A phenylalanine lying just before a pair of prolines marked one side of the binding site, with a largely hydrophobic stretch of helix alongside. The target was a hemerythrin-like domain-containing protein from Oceanospirillales, and the binder was a nanobody of 119 residues. All structures and all shifts in binding came from computation, and none from measurement.

Target sequence: MANQLNPSVIPQVALDFMNEDHGEAVELVNQLLIAIESDSSTKVSELLKAFFEHNQEHFAREEEQMIRVNFPPYSCHKGEHERVLEEMKTVISEWEASEDRSALQSYLTDTVANWLVNHISTMDTVTAMFVRQHS

Starting nanobody: QVKLQESGGGLVQPGESLTLSCAVSVRIEDFGLVGWYRQAPGKQREMVASIIEGDYTVYLDSVKGRFTVSRDNTKNTVKLQMNSLKPEDTAIYYCNAGESFSSGAEHYWGQGTQVTVSS

Co-folded model of the target and the binder:
Amino acid sequence: MANQLNPSVIPQVALDFMNEDHGEAVELVNQLLIAIESDSSTKVSELLKAFFEHNQEHFAREEEQMIRVNFPPYSCHKGEHERVLEEMKTVISEWEASEDRSALQSYLTDTVANWLVNHISTMDTVTAMFVRQHS
Amino acid sequence: QVKLQESGGGLVQPGESLTLSCAVSVRIEDFGLVGWYRQAPGKQREMVASIIEGDYTVYLDSVKGRFTVSRDNTKNTVKLQMNSLKPEDTAIYYCNAGESFSSGAEHYWGQGTQVTVSS
Repeated sequence: MANQLNPSVIPQVALDFMNEDHGEAVELVNQLLIAIESDSSTKVSELLKAFFEHNQEHFAREEEQMIRVNFPPYSCHKGEHERVLEEMKTVISEWEASEDRSALQSYLTDTVANWLVNHISTMDTVTAMFVRQHS
Repeated sequence: QVKLQESGGGLVQPGESLTLSCAVSVRIEDFGLVGWYRQAPGKQREMVASIIEGDYTVYLDSVKGRFTVSRDNTKNTVKLQMNSLKPEDTAIYYCNAGESFSSGAEHYWGQGTQVTVSS
């Protein structure tokens, strides 16, 4: 069986737009995992760019809500978003230089998958509830 | 290595109280988020109560007014006082700490403690 993310392990949070964005992120990860097996390096590069841009836009939407309600751990939450985007830029650069499918697969199945579940279950869950309760 | 250890769970009658405690093996101030989640059979894990930066607290609507989360930075513990317990509060309760201010976003969970409120 392919190492696909199961969407049902991704917790739902109190804000609909975050749940939609999280679902789209999981879908892009799963498309990437299929593309890595499909032999199309062009498709993998296109999906990686789409995945990066999606997360960048998603993080910006979350950060806007955190600013609006004066969310106390905004700096910590934003800092984690920045770390993840920089890590992803590095992985994309390495992919473009080497097309190392095994390294990319490990990044997606280990690093990204674990980060998504943990980040959504903890920081995003609390952020969404705080924003809803202070809107 | 960060370790979280829950204690205080048990079997109680409706209307009774329990206090859960979570011992944290490192400085609890290093986390921007500490708190309690629960998972009932067949349901997703849900946030119950959290303490966030600046000592703000956030509660699940169904427990607000009945549960109180607190922390003791000198003892590195997080507590959940659960009053007026109801059968729907039956779940495994997990301690959580995450989003460190120092470096790396690490999320840590305890192994859980069972709370059962008889129906």

Residues were numbered sequentially along each chain, without an antibody numbering scheme. At the start, the nanobody's CDR2 lay across the target's Phe71, Pro72 and Pro73 loop and the helix bearing Val126, Met129 and Phe130, while CDR3 reached toward the target's Glu80 and Met123. Mutations were always in the nanobody, and each candidate was made from the running best, initially the starting design.

## Candidate 1: positions 52 and 53

With phenylalanine in place of Ile52 and aspartate in place of Glu53, both in CDR2, the nanobody was predicted to be an equally effective binder. The ring met the same target residues as isoleucine had: Phe71, Pro72, Pro73, Val126 and Phe130. Glu53 had rested on both prolines, whereas the shorter aspartate only grazed Pro72. Neither mutation was kept.

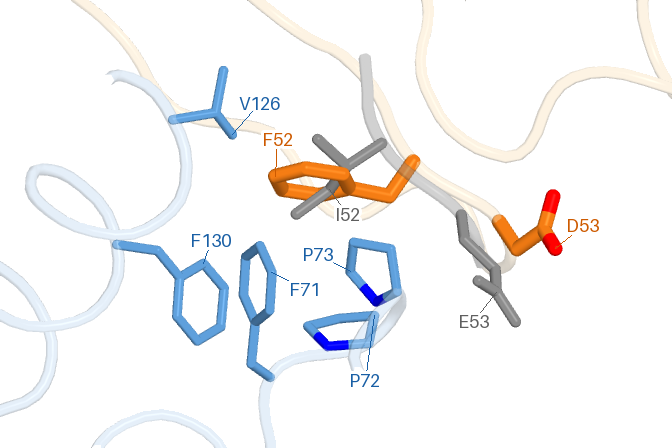
Phenylalanine in place of Ile52 and aspartate in place of Glu53, near the target's Phe71, Pro72, Pro73, Val126 and Phe130, with old side chains gray, new ones orange and target residues blue. Only one of the repeated predictions is pictured each time, with dashes for its possible hydrogen bonds; the text counts only contacts that most of the models share.

## Candidate 2: position 33

With tyrosine in place of Leu33 in CDR1, predicted binding went down. Leucine had touched the target's Met123 and Val126, but tyrosine reached only Val126, and the pose shifted. The binder's Phe101 moved onto Phe71, Pro73 and Met123, while Ile52 left Pro72 and Phe130, and Glu99 left Met123. The ring may have been too bulky for the original arrangement, and it was dropped.

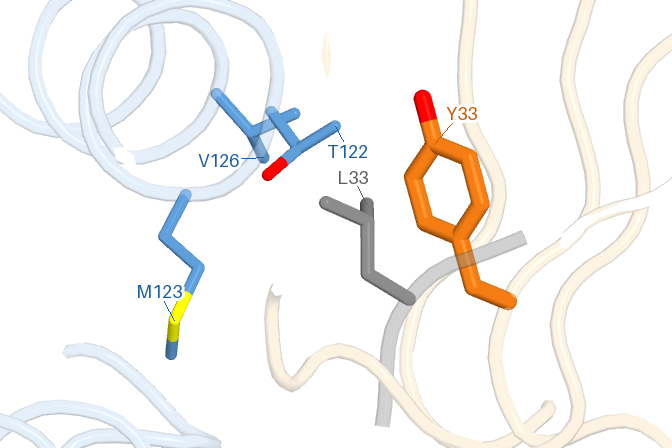
Tyrosine in place of Leu33, with the target's Thr122, Met123 and Val126.

## Candidate 3: positions 33 and 53

The computed outcome for aspartate in place of Leu33 and proline in place of Glu53 was a large loss. Aspartate made no lasting contact, and proline touched Pro73 alone. The binder's Ile52 also came off Pro72, and Phe101 replaced Glu99 against Met123. A charge facing hydrophobic surface or a constrained CDR2 backbone could each have been responsible. Both mutations were discarded.

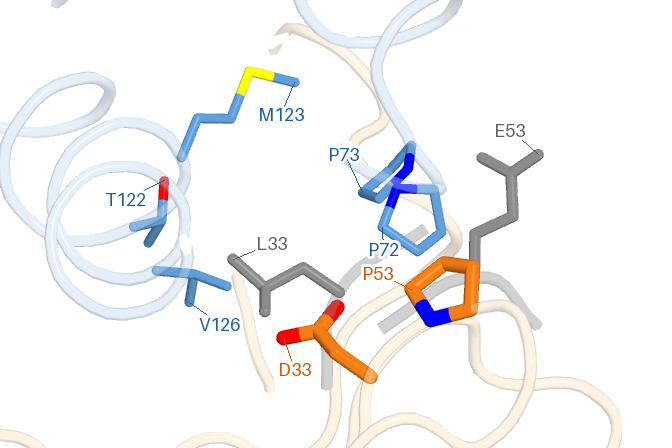
Aspartate in place of Leu33 and proline in place of Glu53, with the target's Pro72, Pro73, Met123 and Val126.

## Candidate 4: positions 50 and 105

With threonine in place of Ser50 in CDR2 and leucine in place of Ala105 in CDR3, the modelled grip was about the same. Threonine settled against the target's Val126, which serine had only brushed, and leucine added Cys76 to alanine's contact with Glu80. The extra packing brought no net benefit, so the running best stood.

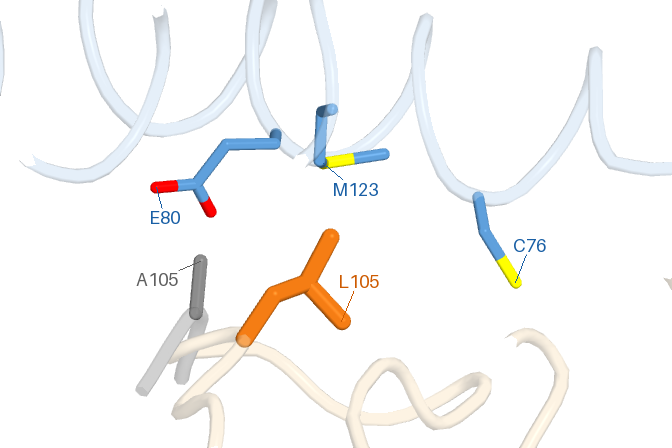
Leucine in place of Ala105, with the target's Cys76, Glu80 and Met123.

## Candidate 5: positions 56 and 58

With phenylalanine in place of Tyr56 and glycine in place of Val58, both in CDR2, the predicted hold was looser. Phe56 kept the target's Pro72 and added Phe130, and the framework's Gln44 picked up Val9. However, valine had covered Met129 and Phe130, while glycine scarcely reached Met129 and Gln133. That lost cover seemed the likelier cause, though it was not tested separately. The pair was set aside.

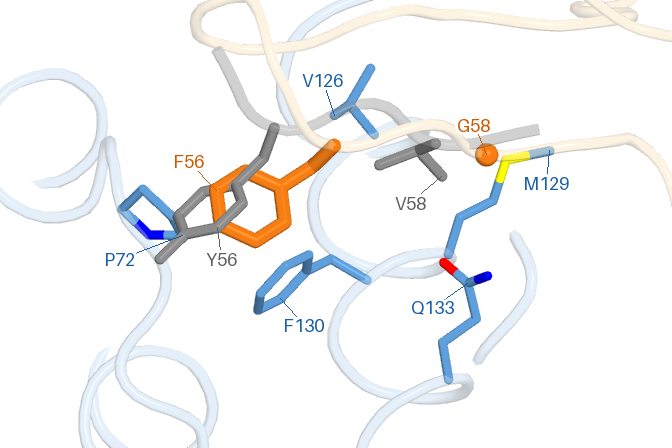
Phenylalanine in place of Tyr56 and glycine in place of Val58, with the target's Pro72, Met129, Phe130 and Gln133.

## Candidate 6: position 105

Lysine in place of Ala105 gave a binder predicted to be as effective as the running best. Lysine might have paired with the target's Glu80, which alanine had touched, but it hardly met that residue and formed no salt bridge. The framework's Trp109 also lost contact with Thr122. Alanine stayed.

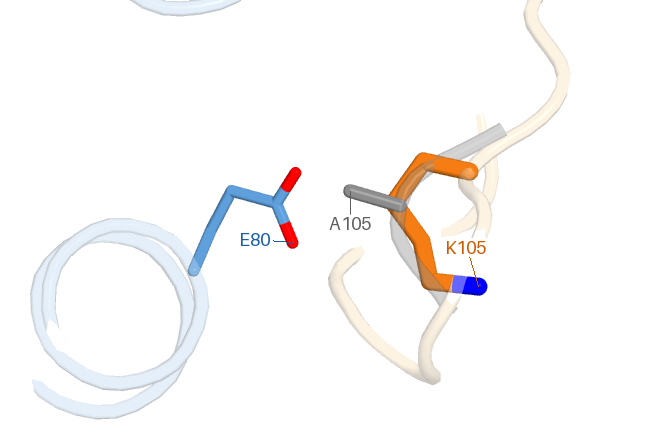
Lysine in place of Ala105, with the target's Glu80.

## Candidate 7: positions 52 and 105

With asparagine in place of Ile52 and tyrosine in place of Ala105, predicted binding fell steeply. The complex could not be modelled reliably, leaving no new contacts to read. Isoleucine had bridged the target's proline loop and hydrophobic helix, a setting probably ill suited to a polar amide, but this candidate alone could not assign the blame. Neither mutation went forward.

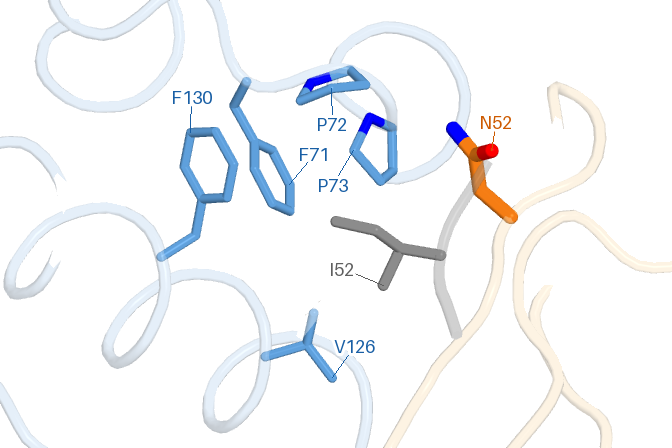
Asparagine in place of Ile52, with the target's Phe71, Pro72, Pro73, Val126 and Phe130.

## Candidate 8: position 99

The computed outcome for leucine in place of Glu99 in CDR3 was a wash. Glutamate had touched the target's Met123 while sitting near the like charge of Glu80. Leucine removed that pairing, kept Met123 and added Pro73 and Cys76. Relieving the repulsion was apparently not enough in itself, and leucine was not adopted.

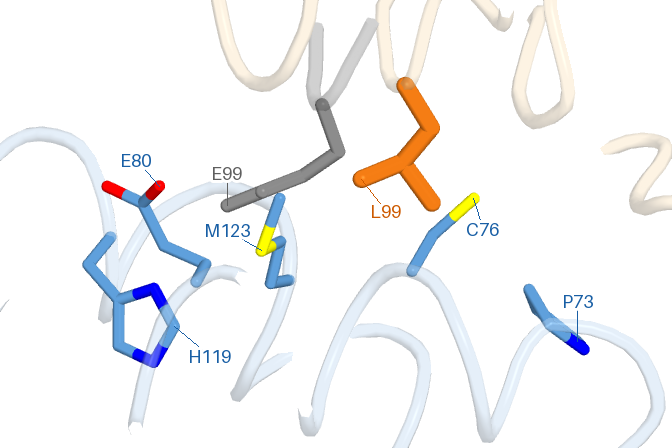
Leucine in place of Glu99, with the target's Pro73, Cys76, Glu80 and Met123.

## Candidate 9: position 105

With tyrosine in place of Ala105 as the only mutation, the nanobody was predicted to grip about as well as before. The ring extended alanine's contact with the target's Glu80 to Cys76 and Gly79. The binder's Tyr37 gained packing against Thr122, while Val58 lost Phe130. Tyrosine was not kept, but its being tolerated pointed to Asn52 as the problem in candidate 7.

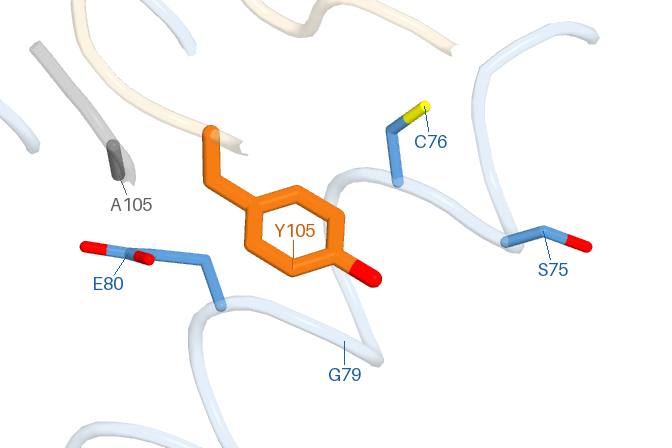
Tyrosine in place of Ala105, with the target's Cys76, Gly79 and Glu80.

## Candidate 10: position 50

With arginine in place of Ser50, the predicted hold was far looser than that of the running best. Serine had just skimmed the target's Val126, and with arginine no trustworthy pose emerged. A long, charged side chain probably could not fit so close to the hydrophobic helix. Arginine was rejected.

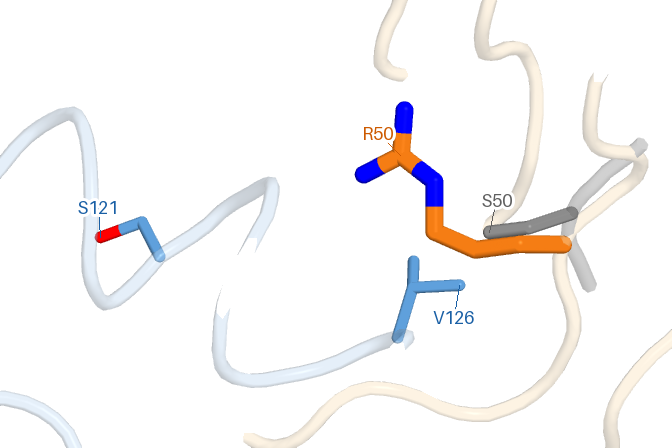
Arginine in place of Ser50, with the target's Ser121 and Val126.

## Candidate 11: position 99

Phenylalanine in place of Glu99 made a stronger predicted binder. Where glutamate had packed only against the target's Met123, the ring also met Phe71, Pro73, Cys76 and His77, and the binder's His107 gained Met123. Leucine had likewise removed the charge, without benefit, so the gain probably came from the broader aromatic surface reaching Phe71 and His77. This candidate became the running best.

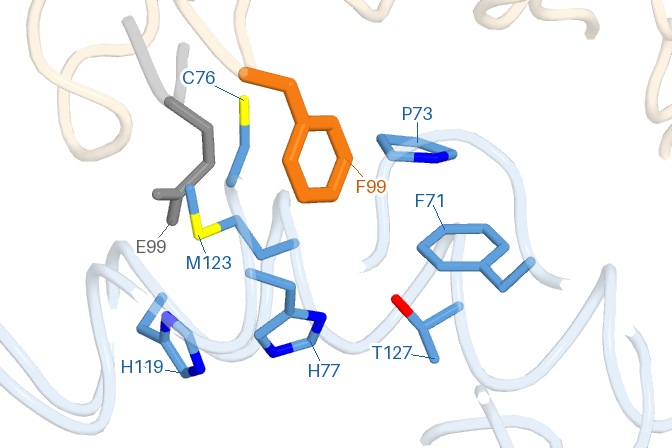
Phenylalanine in place of Glu99, with the target's Phe71, Pro73, Cys76, His77 and Met123.

## Candidate 12: positions 50 and 58

With leucine in place of Ser50 and threonine in place of Val58, predicted binding dropped sharply. No dependable pose was found. Leucine may have crowded the target's Val126, as arginine seemed to, or threonine may have put a hydroxyl into valine's nonpolar seat on Met129 and Phe130. The effects could not be separated, and both mutations were dropped.

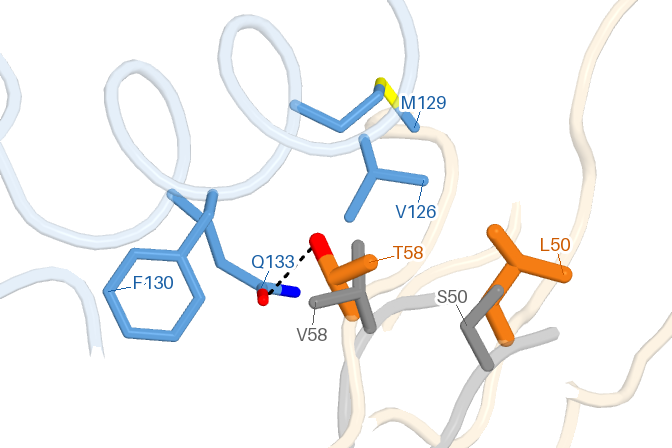
Leucine in place of Ser50 and threonine in place of Val58, with the target's Val126, Met129, Phe130 and Gln133.

## Candidate 13: positions 33 and 58

The computed outcome for methionine in place of Leu33 and isoleucine in place of Val58 was a large gain. Methionine touched the target's Val126, just as leucine did in the running best. Isoleucine retained Met129 and Phe130 and extended to Val126 and Gln133. Elsewhere, the binder's Tyr56 gained His134 and Phe99 gained Val126, while Ile52 lost Phe71. Both mutations entered the running best, with their shares of the credit unresolved.

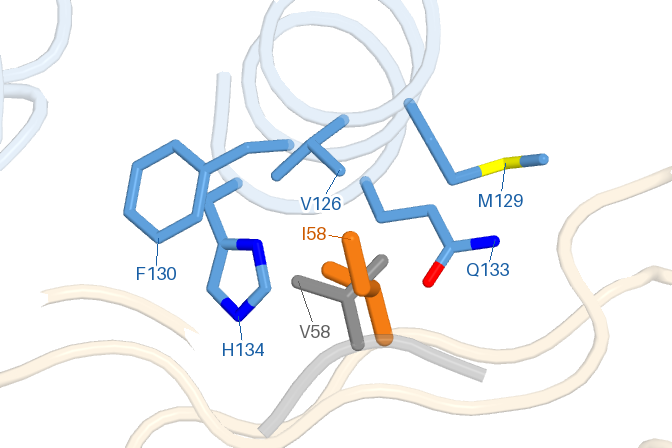
Isoleucine in place of Val58, with the target's Val126, Met129, Phe130 and Gln133.

## Candidate 14: position 58

With valine back in place of Ile58, the modelled grip was worse. Contact shrank to the target's Met129 and Phe130, giving up Val126 and Gln133, although the binder's Ile52 picked up Val126. Because Met33 remained, this reversal showed that isoleucine contributed in its own right, probably through the reach of its extra carbon. Ile58 was retained.

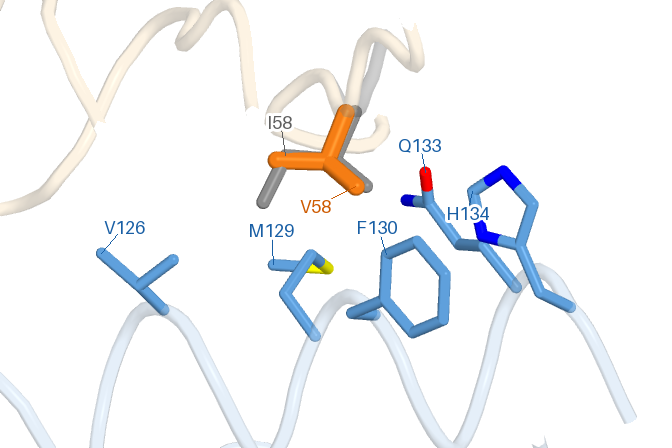
Valine in place of Ile58, with the target's Val126, Met129, Phe130 and Gln133.

## Candidate 15: positions 58 and 105

With phenylalanine in place of Ile58 and valine in place of Ala105, the predicted hold was looser. The ring met the same target residues as isoleucine, while Val105 lost alanine's contact with Glu80. The binder's Ile52 traded Pro72 and Pro73 for Val126, and Tyr59 lost its backbone hydrogen bond to Gln133, although Tyr37 gained packing on Ser121 and Thr122. Since position 105 had been tolerant, the ring displacing CDR2 was the more plausible cause. Neither mutation was kept.

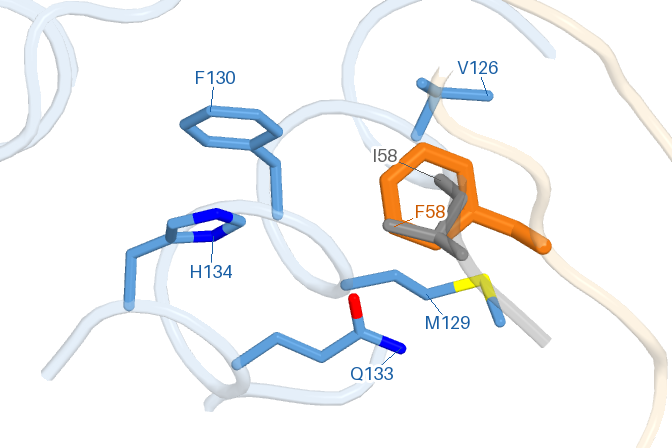
Phenylalanine in place of Ile58, with the target's Val126, Met129, Phe130 and Gln133.

## Candidate 16: position 50

As a variant of the running best, glycine in place of Ser50 gave a stronger predicted binder. Neither residue was in steady contact with the target. The framework's Met47 gained Val126, while Trp109 lost Thr122. These contacts did not clearly explain the gain, though removing the side chain may have let neighbouring residues settle closer. Glycine was carried forward.

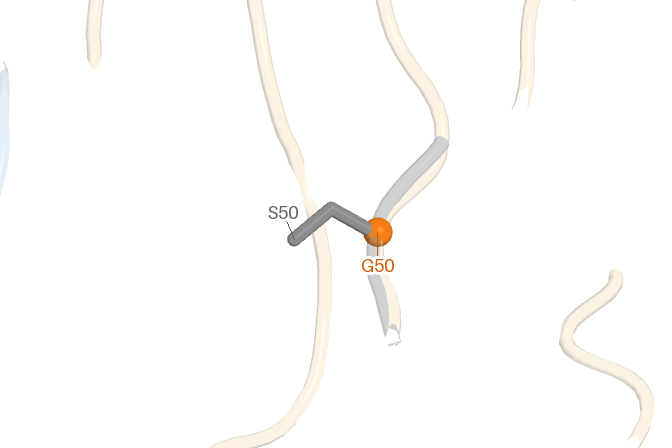
Glycine in place of Ser50, with no target residue near enough to be drawn.

## The resulting design

Candidate 16 was the best overall, carrying Met33, Gly50, Ile58 and Phe99. It was predicted to bind far better than the starting nanobody, and its interface was modelled with confidence.

Final nanobody: QVKLQESGGGLVQPGESLTLSCAVSVRIEDFGMVGWYRQAPGKQREMVAGIIEGDYTIYLDSVKGRFTVSRDNTKNTVKLQMNSLKPEDTAIYYCNAGFSFSSGAEHYWGQGTQVTVSS

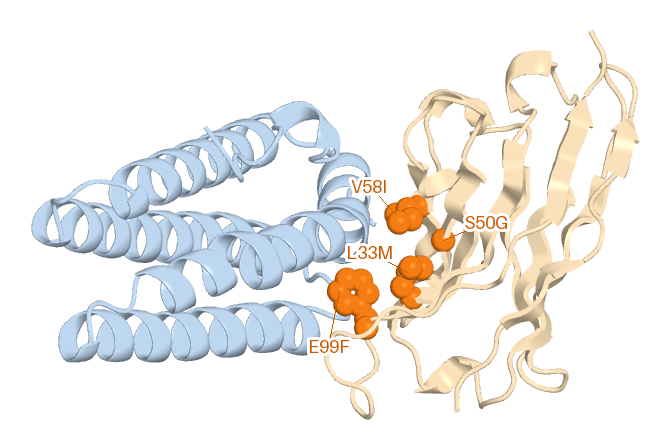
The whole final complex, with the target pale blue, the nanobody pale orange and side chains that differ from the start as orange spheres.

## What the target wanted

The predictions favored well-fitted hydrophobic side chains at the centre of the interface. Binder position 99 did best with an aromatic ring among the target's Phe71, Pro73, Cys76, His77 and Met123. Position 58 did best with isoleucine across Val126, Met129, Phe130 and Gln133. Position 52 appeared to need a nonpolar side chain against the prolines and Phe130, and position 33 suited leucine or methionine beside Val126. Position 50 favored very little bulk, ideally glycine.

Around this core, the final model retained hydrogen bonds from the binder's Tyr37 and Gln44 to the backbone of Ser121 and Ser8, another from Tyr59's backbone to Gln133, and a salt bridge between Asp61 and the target's Arg132. None of those binder residues was varied.

The predictions argued against arginine at 50, tyrosine at 33 and shortening Ile58. Less certainly, since they came in pairs of mutations, they disfavored leucine at 50, asparagine at 52, aspartate at 33, proline at 53, and glycine, threonine or phenylalanine at 58. Added bulk or charge at position 105 brought no predicted gain.